# Notebook: a two-helix minibinder against a lincosamide nucleotidyltransferase-like domain

The target is a lincosamide nucleotidyltransferase-like C-terminal domain-containing protein from Bacillales; the sequence used may be one domain of it.

Target sequence: MFIYDSTGKLKGYLDFLKGDGPERKTNDNVNFAFNNLVNAWLMGVNILKRGEYARALESLSYVQKYVLQLIRIRENNVERWLNATKNLEYDLSEEAYAEYVSITSKLDEEELYRTYSNALHVVEGLVLVLADYYQFDINLKFLKKLHLQLTNWS

Starting binder: GRRRRRDDDDDDLEELFLDGEDNNEQFFRLYNDYQEYVSAVRDDDDDDDDDDEEFEEEEAFVEEAMRRRSKELFRIALRIFDLDDDDQ

Folding the sequences together gives this model.
Amino acid sequence: MFIYDSTGKLKGYLDFLKGDGPERKTNDNVNFAFNNLVNAWLMGVNILKRGEYARALESLSYVQKYVLQLIRIRENNVERWLNATKNLEYDLSEEAYAEYVSITSKLDEEELYRTYSNALHVVEGLVLVLADYYQFDINLKFLKKLHLQLTNWS
Amino acid sequence: GRRRRRDDDDDDLEELFLDGEDNNEQFFRLYNDYQEYVSAVRDDDDDDDDDDEEFEEEEAFVEEAMRRRSKELFRIALRIFDLDDDDQ
Repeated sequence: MFIYDSTGKLKGYLDFLKGDGPERKTNDNVNFAFNNLVNAWLMGVNILKRGEYARALESLSYVQKYVLQLIRIRENNVERWLNATKNLEYDLSEEAYAEYVSITSKLDEEELYRTYSNALHVVEGLVLVLADYYQFDINLKFLKKLHLQLTNWS
Repeated sequence: GRRRRRDDDDDDLEELFLDGEDNNEQFFRLYNDYQEYVSAVRDDDDDDDDDDEEFEEEEAFVEEAMRRRSKELFRIALRIFDLDDDDQ
């Protein structure tokens, strides 16, 4: 039988077996980082609503990592994609670095709520740009629903 | 086993929220450990990796497994929040 691939999965397995590893600027990685970001954000907001501010700050660190993975794809700076904070001050443009700064917080209830909200705004901007080049599983309508998770507090 | 709203869809969704939170936290910690491991290996020899072929094969296998797990957790989150709510 010749190598006809009717499902498309054989090609994926062949790329995996060659040991090249996937290129970082891919639909799979964009959706992986986005999905992790949303999961971490939702977890962190639920924790924050329960008044567990230290855990919400810890969860924010996961949100930050996944936002940075998307930022690095947009910046075309993916050498350190797995270790996204490494060399960050030199790898990002000033504007992108400011986006990351906007999603950092101290251990304080009001600052945490503001920062989780800022994370959604940064993600909305990322999705608007990246959606021209990648196929997201989710559209901007989904992000508006995430904002509703915060409105009962602000 | 009791009988009331706990057997309703609302009770199932609440249990799924709590289980999803624990499963997500476990996944994020596991992924952090993986990232630290890869960072330690790469920093040791920034330009001559004798074991590149074996390490790259293991790295690709682990990353593919993590992508599958992340998708599972994300699908649970979508169901919990009804975020695909017939928005047509």

Nothing here was measured in an experiment: the structures and the binding effects alike are computational predictions.

## Helix 1 beside L82 and N83, and the middle of helix 2

The first mutant carries S39→N, late in binder helix 1. In the starting design, S39 packs against the target's N83 and hydrogen-bonds to it. The mutation is predicted to boost binding, so this mutant becomes the incumbent. The new N39 still packs on N83, but its side chain now hydrogen-bonds to the backbone of the target's L82, while the binder's Q35 gives up its own bond there. Asparagine is longer than serine and still polar, which probably helps it reach L82.

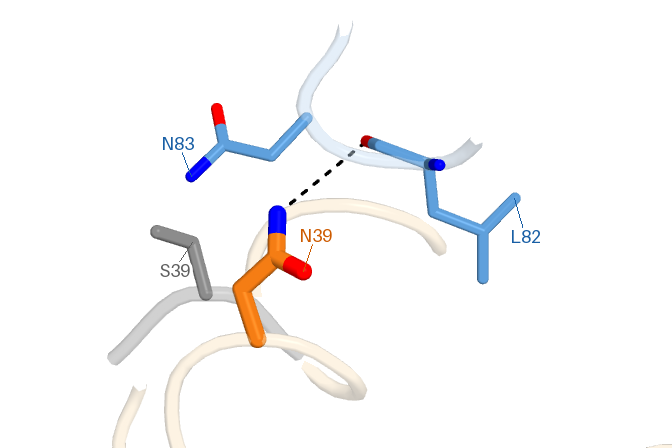
Close-up of S39→N with the target's L82 and N83; the old side chain is gray, the new one orange and the target's residues blue. Here and below, any dashes link polar atoms that lie close in one sampled model; the text counts only contacts that most of the models share.

Next comes L73→I, in the middle of helix 2, where L73 only grazes the target's N39. Binding is predicted to diminish sharply, and the incumbent stays. I73 makes the same slight contact, and nearby residues even gain some: E25 reaches M43, F27 reaches N36, and Q35 hydrogen-bonds to K65. The contacts don't explain the loss.

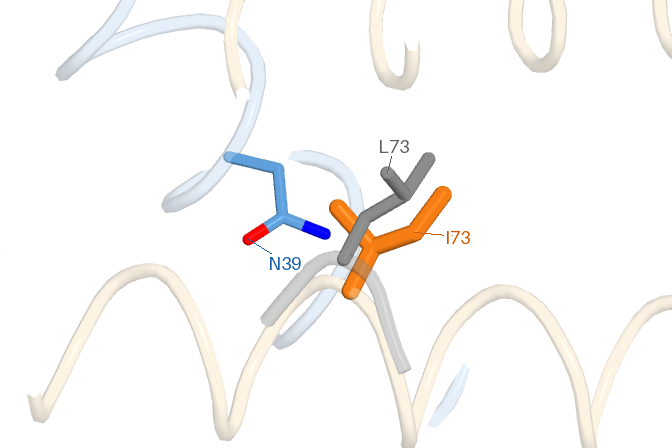
Close-up of L73→I with the target's N39.

A triple mutant follows: Q35→E, S70→A and D85→Y. In the incumbent, Q35 lies against the target's L82. S70, on helix 2, packs on F32 and hydrogen-bonds to N36, while D85, near the end of that helix, has no lasting contact. Together the three mutations are predicted to boost binding, and all are carried forward. E35 keeps L82 and adds both packing and a salt bridge with K65, a natural match of opposite charges. A70 stays on F32, and its backbone hydrogen-bonds to the target's N39. Y85 finds no stable partner in this model. The gain belongs to the set, since no single mutation is isolated.

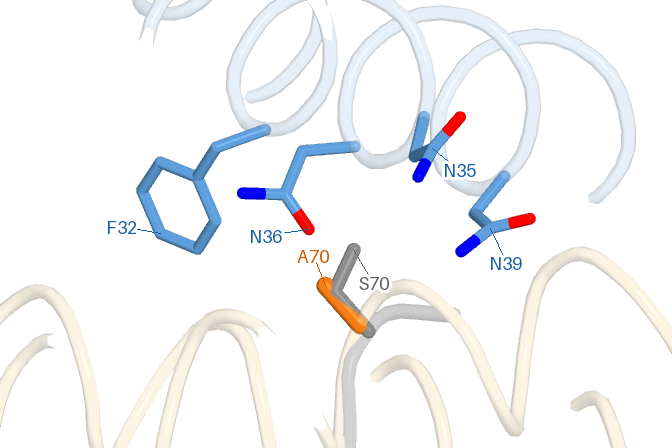
Close-up of S70→A with the target's F32, N35, N36 and N39.

## The two ends of helix 2

E56→N, E59→S and E63→D all fall in the first part of helix 2. E56 hydrogen-bonds to the backbone of the target's G21, E59 packs on P22 and forms a salt bridge with R24, and E63 forms another with R24. This mutant is predicted to diminish binding severely, and the incumbent holds. The model no longer settles on a trustworthy binding pose, so no new contacts can be read. Losing E59's negative charge beside R24 may contribute, but the mutations came together.

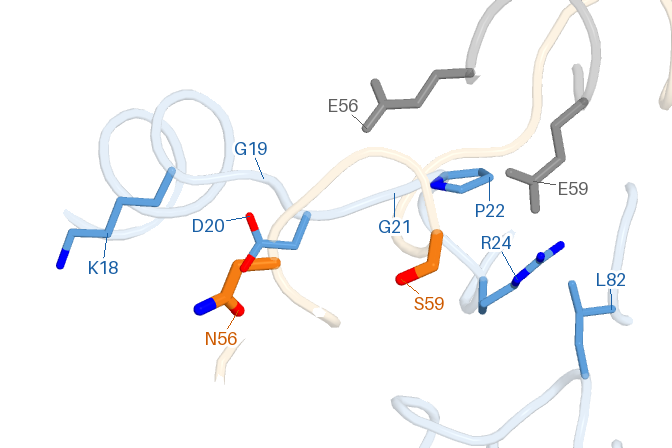
Close-up of E56→N and E59→S, laid onto the earlier design's pose, with the target's K18, G19, D20, G21, P22, R24 and L82.

The next mutant combines N24→P in helix 1 with K71→P and L83→A in helix 2. N24 packs on the target's N39, K71 lightly brushes N35 and D137, and L83 packs on F142 and K145. A large drop in binding is predicted, again without a reliable pose, and the incumbent is kept. Proline tends to break helices, and two are introduced here, which is the likeliest reason. The part played by L83→A stays unknown.

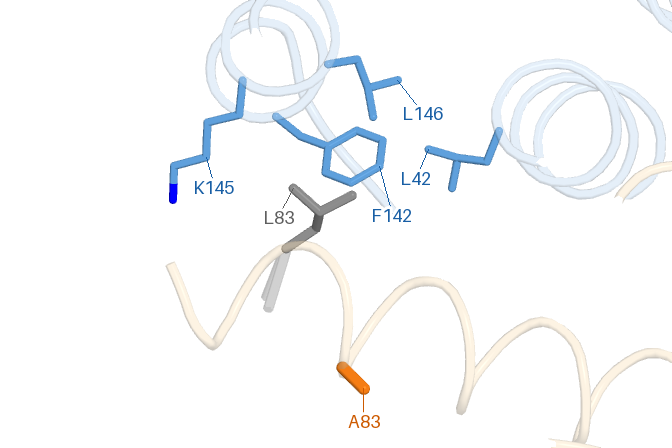
Close-up of L83→A, laid onto the earlier design's pose, with the target's L42, F142, K145 and L146.

E56→K is now tried alone, reversing the charge of the residue that hydrogen-bonds to the G21 backbone. Predicted binding is essentially unchanged, and the incumbent stays. K56 only skims G21, and the binder's M66 loses its packing on F32. The G21 bond probably contributes little.

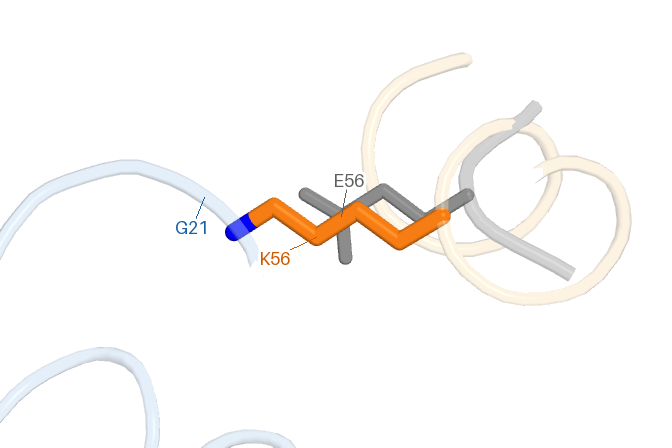
Close-up of E56→K with the target's G21.

## K65, F32 and the R24 edge

E35→D shortens the acid that packs on the target's K65 and L82 and pairs with K65. This one-carbon change is predicted to diminish binding greatly, so E35 remains. D35 keeps the salt bridge and the L82 contact, and its side chain gains a hydrogen bond to the N83 backbone, but it no longer packs on K65. Nearby, the binder's N32 loses its bond to K65 and N39 its bond to the L82 backbone. The charge is the same, so the shorter reach is the likely problem.

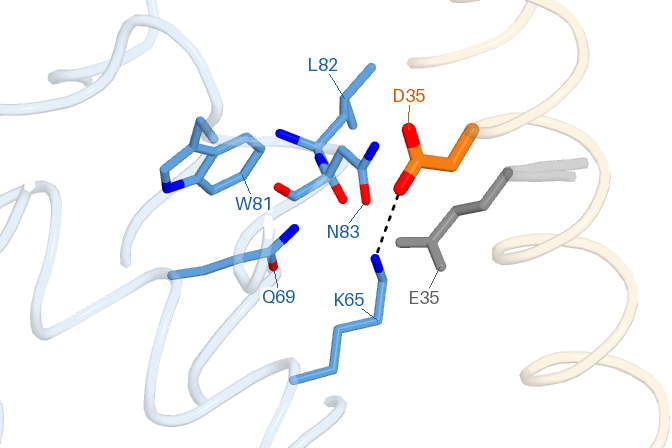
Close-up of E35→D with the target's K65, Q69, W81, L82 and N83.

On helix 2, R67→N replaces a long, positive side chain that packs on the target's D28 and F32. The mutant is predicted to diminish binding, and the incumbent stands. N67 still touches F32 but not D28; E59 also leaves P22, and M66 leaves F32. Asparagine is shorter and uncharged, so it probably suits acidic D28 less well.

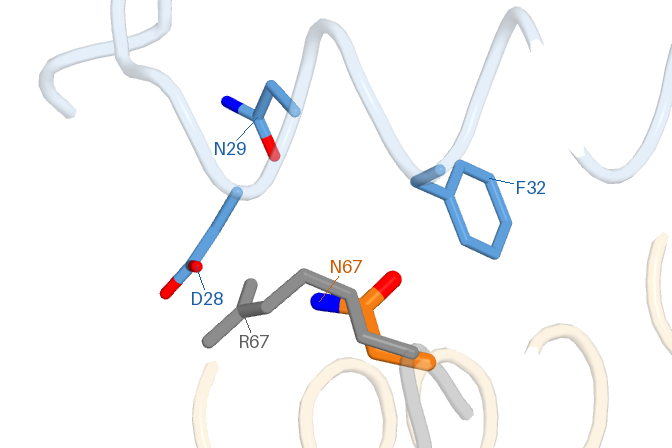
Close-up of R67→N with the target's D28, N29 and F32.

Another triple mutant joins R29→M, Y31→F and E63→R. R29 forms a salt bridge with the target's E58. Y31 packs on F32, K65 and Y66 and hydrogen-bonds to Q69, and E63 pairs with R24. Binding is predicted to collapse, with no dependable pose, and none of the three is kept. E63→R would set positive charge against positive R24, a plausible cause, though the other two mutations also remove polar partners.

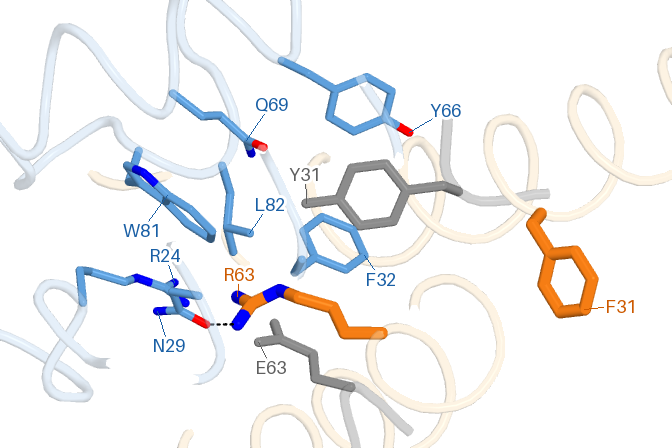
Close-up of Y31→F and E63→R with the target's R24, N29, F32, Y66, Q69, W81 and L82.

## N35, E58 and the F28 pocket

K71→R swaps one positive side chain for another on helix 2, where K71 just brushes the target's N35 and D137. The prediction shows no real change, and K71 stays. R71 makes only a light contact with N35. With the charge kept and so little contact at stake, a flat result is unsurprising.

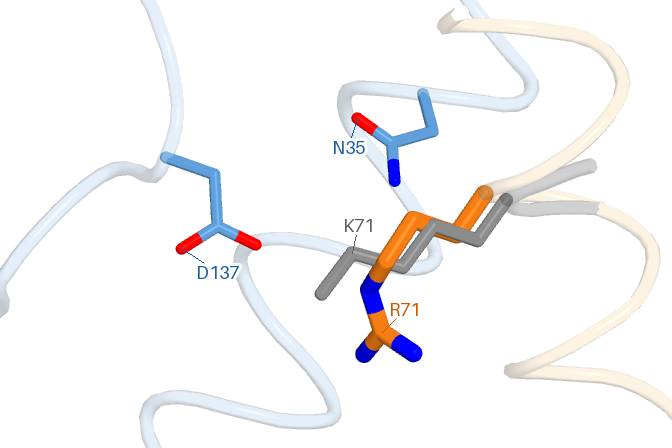
Close-up of K71→R with the target's N35 and D137.

Three helix 1 mutations come next: E25→W, N32→T and Y34→I. E25 forms a salt bridge with the target's R55 while sitting near like-charged E58, N32 hydrogen-bonds to K65, and Y34 packs on L82. Together they are predicted to diminish binding drastically, and the incumbent remains. No pose can be trusted. Replacing E25 with neutral tryptophan removes the charge that pairs with R55, one likely cost among several possible ones.

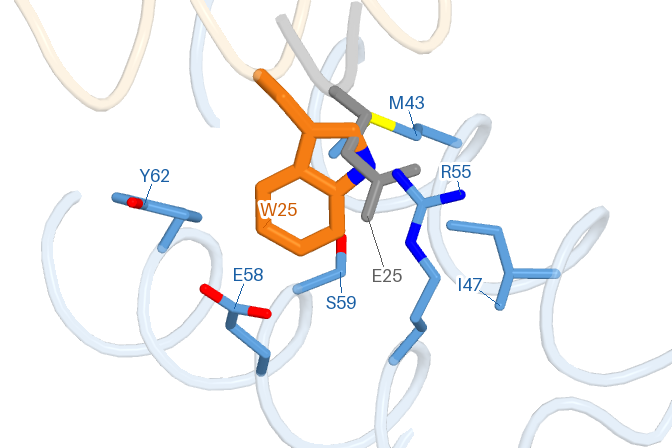
Close-up of E25→W with the target's M43, I47, R55, E58, S59 and Y62.

The following mutant holds F28→Y, V38→Y and L83→K. F28 fills a pocket formed by the target's N36, N39, A40, M43, Y62 and Y66; V38 packs on L82; L83 packs on F142 and K145. A very large loss is predicted, the pose is lost, and the incumbent is unchanged. F28→Y adds a polar hydroxyl to a tightly surrounded ring, and L83→K places positive charge near K145. Either could hurt, but this mutant can't separate them.

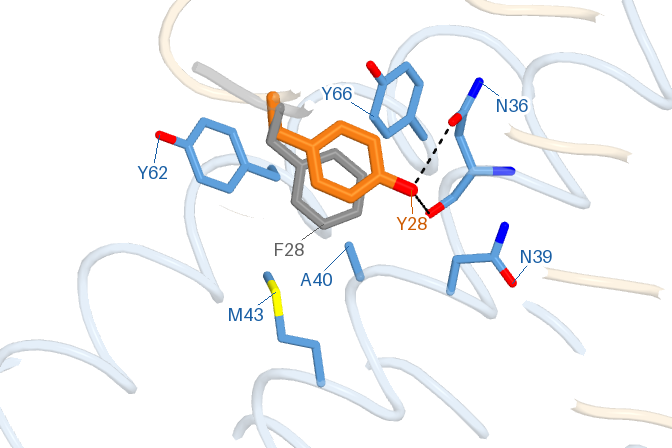
Close-up of F28→Y with the target's N36, N39, A40, M43, Y62 and Y66.

## Helix 2, from E56 to the F142 and K145 patch

F81→V trims an aromatic side chain that packs on the target's L42. This smaller residue is predicted to boost binding, and the mutant becomes the new incumbent. V81 packs on F142 and K145 instead, F74 gains contact with F34, and E59 loses P22. The less bulky side chain may simply fit this patch better.

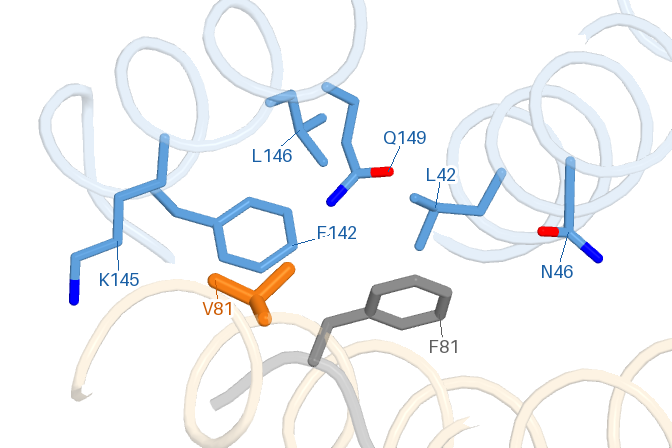
Close-up of F81→V with the target's L42, N46, F142, K145, L146 and Q149.

D48→G, M66→F and L73→I are combined next. D48, in the loop between the helices, has no steady contact; M66 packs on the target's F32; L73 grazes N39. Binding is predicted to hold level, so the incumbent stays. F66 remains on F32, and I73 now packs on N39. L73→I looked very costly alone in an earlier incumbent, yet here the set is neutral, and the contacts don't settle why.

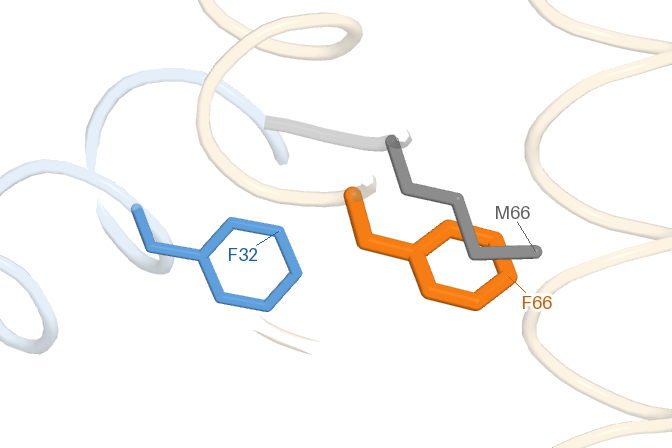
Close-up of M66→F with the target's F32.

E56→K returns, tested on the new incumbent, where E56 has no steady contact. Predicted binding again barely moves, and E56 is retained. K56 finds no partner either, though A70's backbone bond to the target's N39 and F74's packing there both disappear. The position seems to sit too far out to matter much.

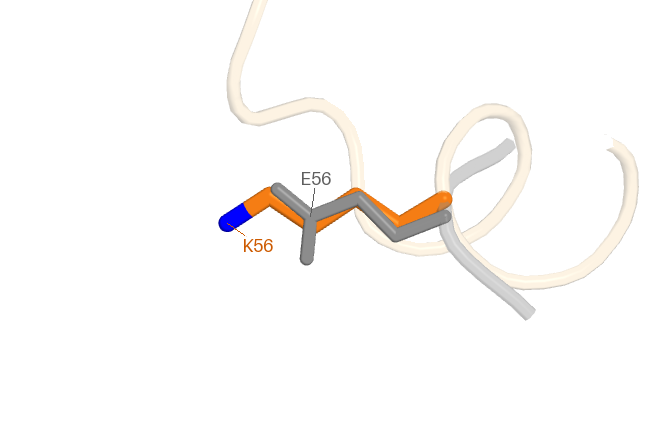
Close-up of E56→K, with no target residue close enough to be drawn.

F27→M, D84→L and Q88→E form the next mutant. F27 packs on the target's F32, D84 hydrogen-bonds to Q149, and Q88, at the tail, touches nothing steadily. The forecast is a tie, so the incumbent stays. M27 still covers F32 and L84 packs on Q149, while F74 loses F34. Methionine is also hydrophobic, which probably lets it stand in for phenylalanine here.

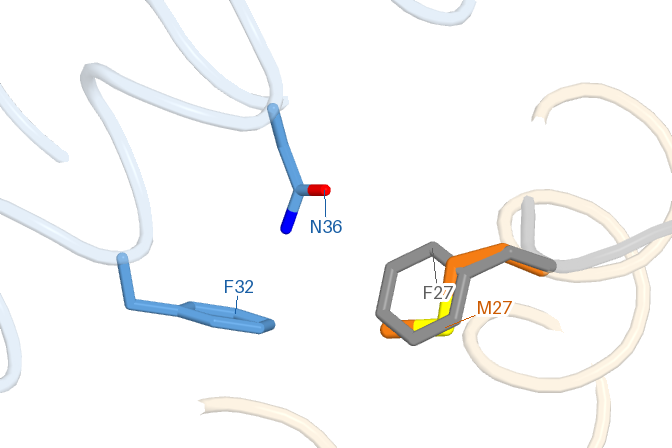
Close-up of F27→M with the target's F32 and N36.

R29→Y, F74→L and Q88→I follow. R29 brushes the target's E58 and Y62, F74 packs on F34, N35, V38, N39, I138 and F142, and Q88 is free of steady contacts. The mutant is predicted to diminish binding heavily, leaving no confident placement, and the incumbent is kept. Leucine lacks F74's broad aromatic ring, a likely weakness at so crowded a spot, although R29→Y may share the blame.

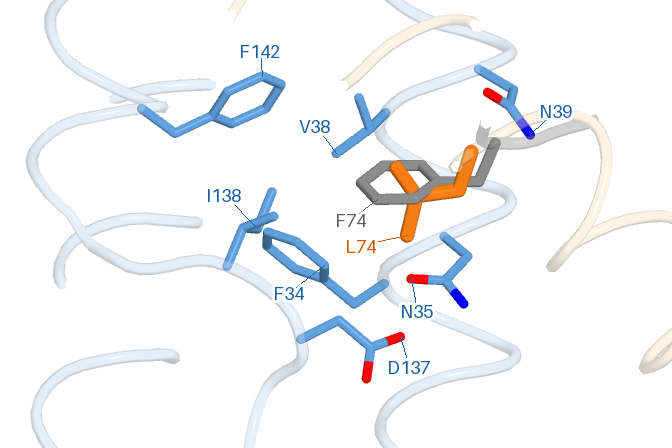
Close-up of F74→L with the target's F34, N35, V38, N39, D137, I138 and F142.

## V38 against L82

V38→Y is tested alone on helix 1, where V38 packs on the target's L82. Predicted binding stays about where it was, and V38 is kept. Y38 also packs on L82, joined there by Y31, while N24 loses its bond to the target's N39 and E59 its salt bridge with R24. L82 apparently accepts either hydrophobic or aromatic cover.

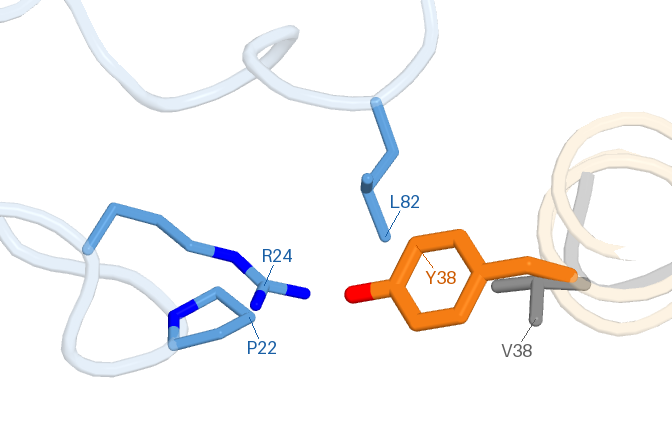
Close-up of V38→Y with the target's P22, R24 and L82.

## The resulting complex

The best design is therefore the F81→V mutant, which carries S39→N, Q35→E, S70→A, D85→Y and F81→V. It is predicted to bind far better than the starting design. In its final model, Y85 does contact the target, packing on K145, L148 and Q149.

Final binder: GRRRRRDDDDDDLEELFLDGEDNNEQFFRLYNDYEEYVNAVRDDDDDDDDDDEEFEEEEAFVEEAMRRRAKELFRIALRIVDLDYDDQ

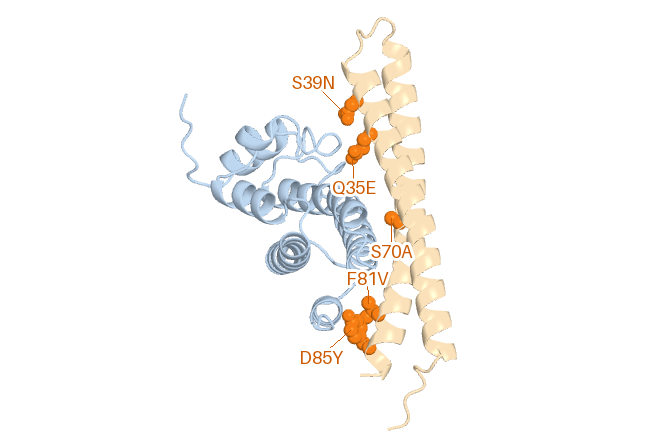
The whole final complex, with the target pale blue, the binder pale orange and the side chains that differ from the start shown as orange spheres.

## What this target wants from a binder

The predictions favor a hydrophobic core flanked by matched charges. F28 and F74 make the broadest contacts, and aromatic side chains without added polarity look safest there, though both were changed only alongside other residues. Position 27 needs a hydrophobic side chain against the target's F32, and methionine seems to serve. At position 81, valine is favored over phenylalanine.

Among polar positions, the clearest evidence is at 35, where glutamate is strongly favored over aspartate beside K65, and at 39, where asparagine is favored over serine near L82 and N83. R67 is worth keeping over D28 and F32. Acids at 25, 59 and 63 suit the target's R55 and R24, but the evidence comes from combined mutations.

Positions 56, 71 and 38 tolerate the single changes tried, so they offer room to adjust other properties. L73 is best left alone, given its mixed results. The predictions advise against prolines within the helices, positive charge facing R24 or K145, and shortening a side chain whose reach makes the contact.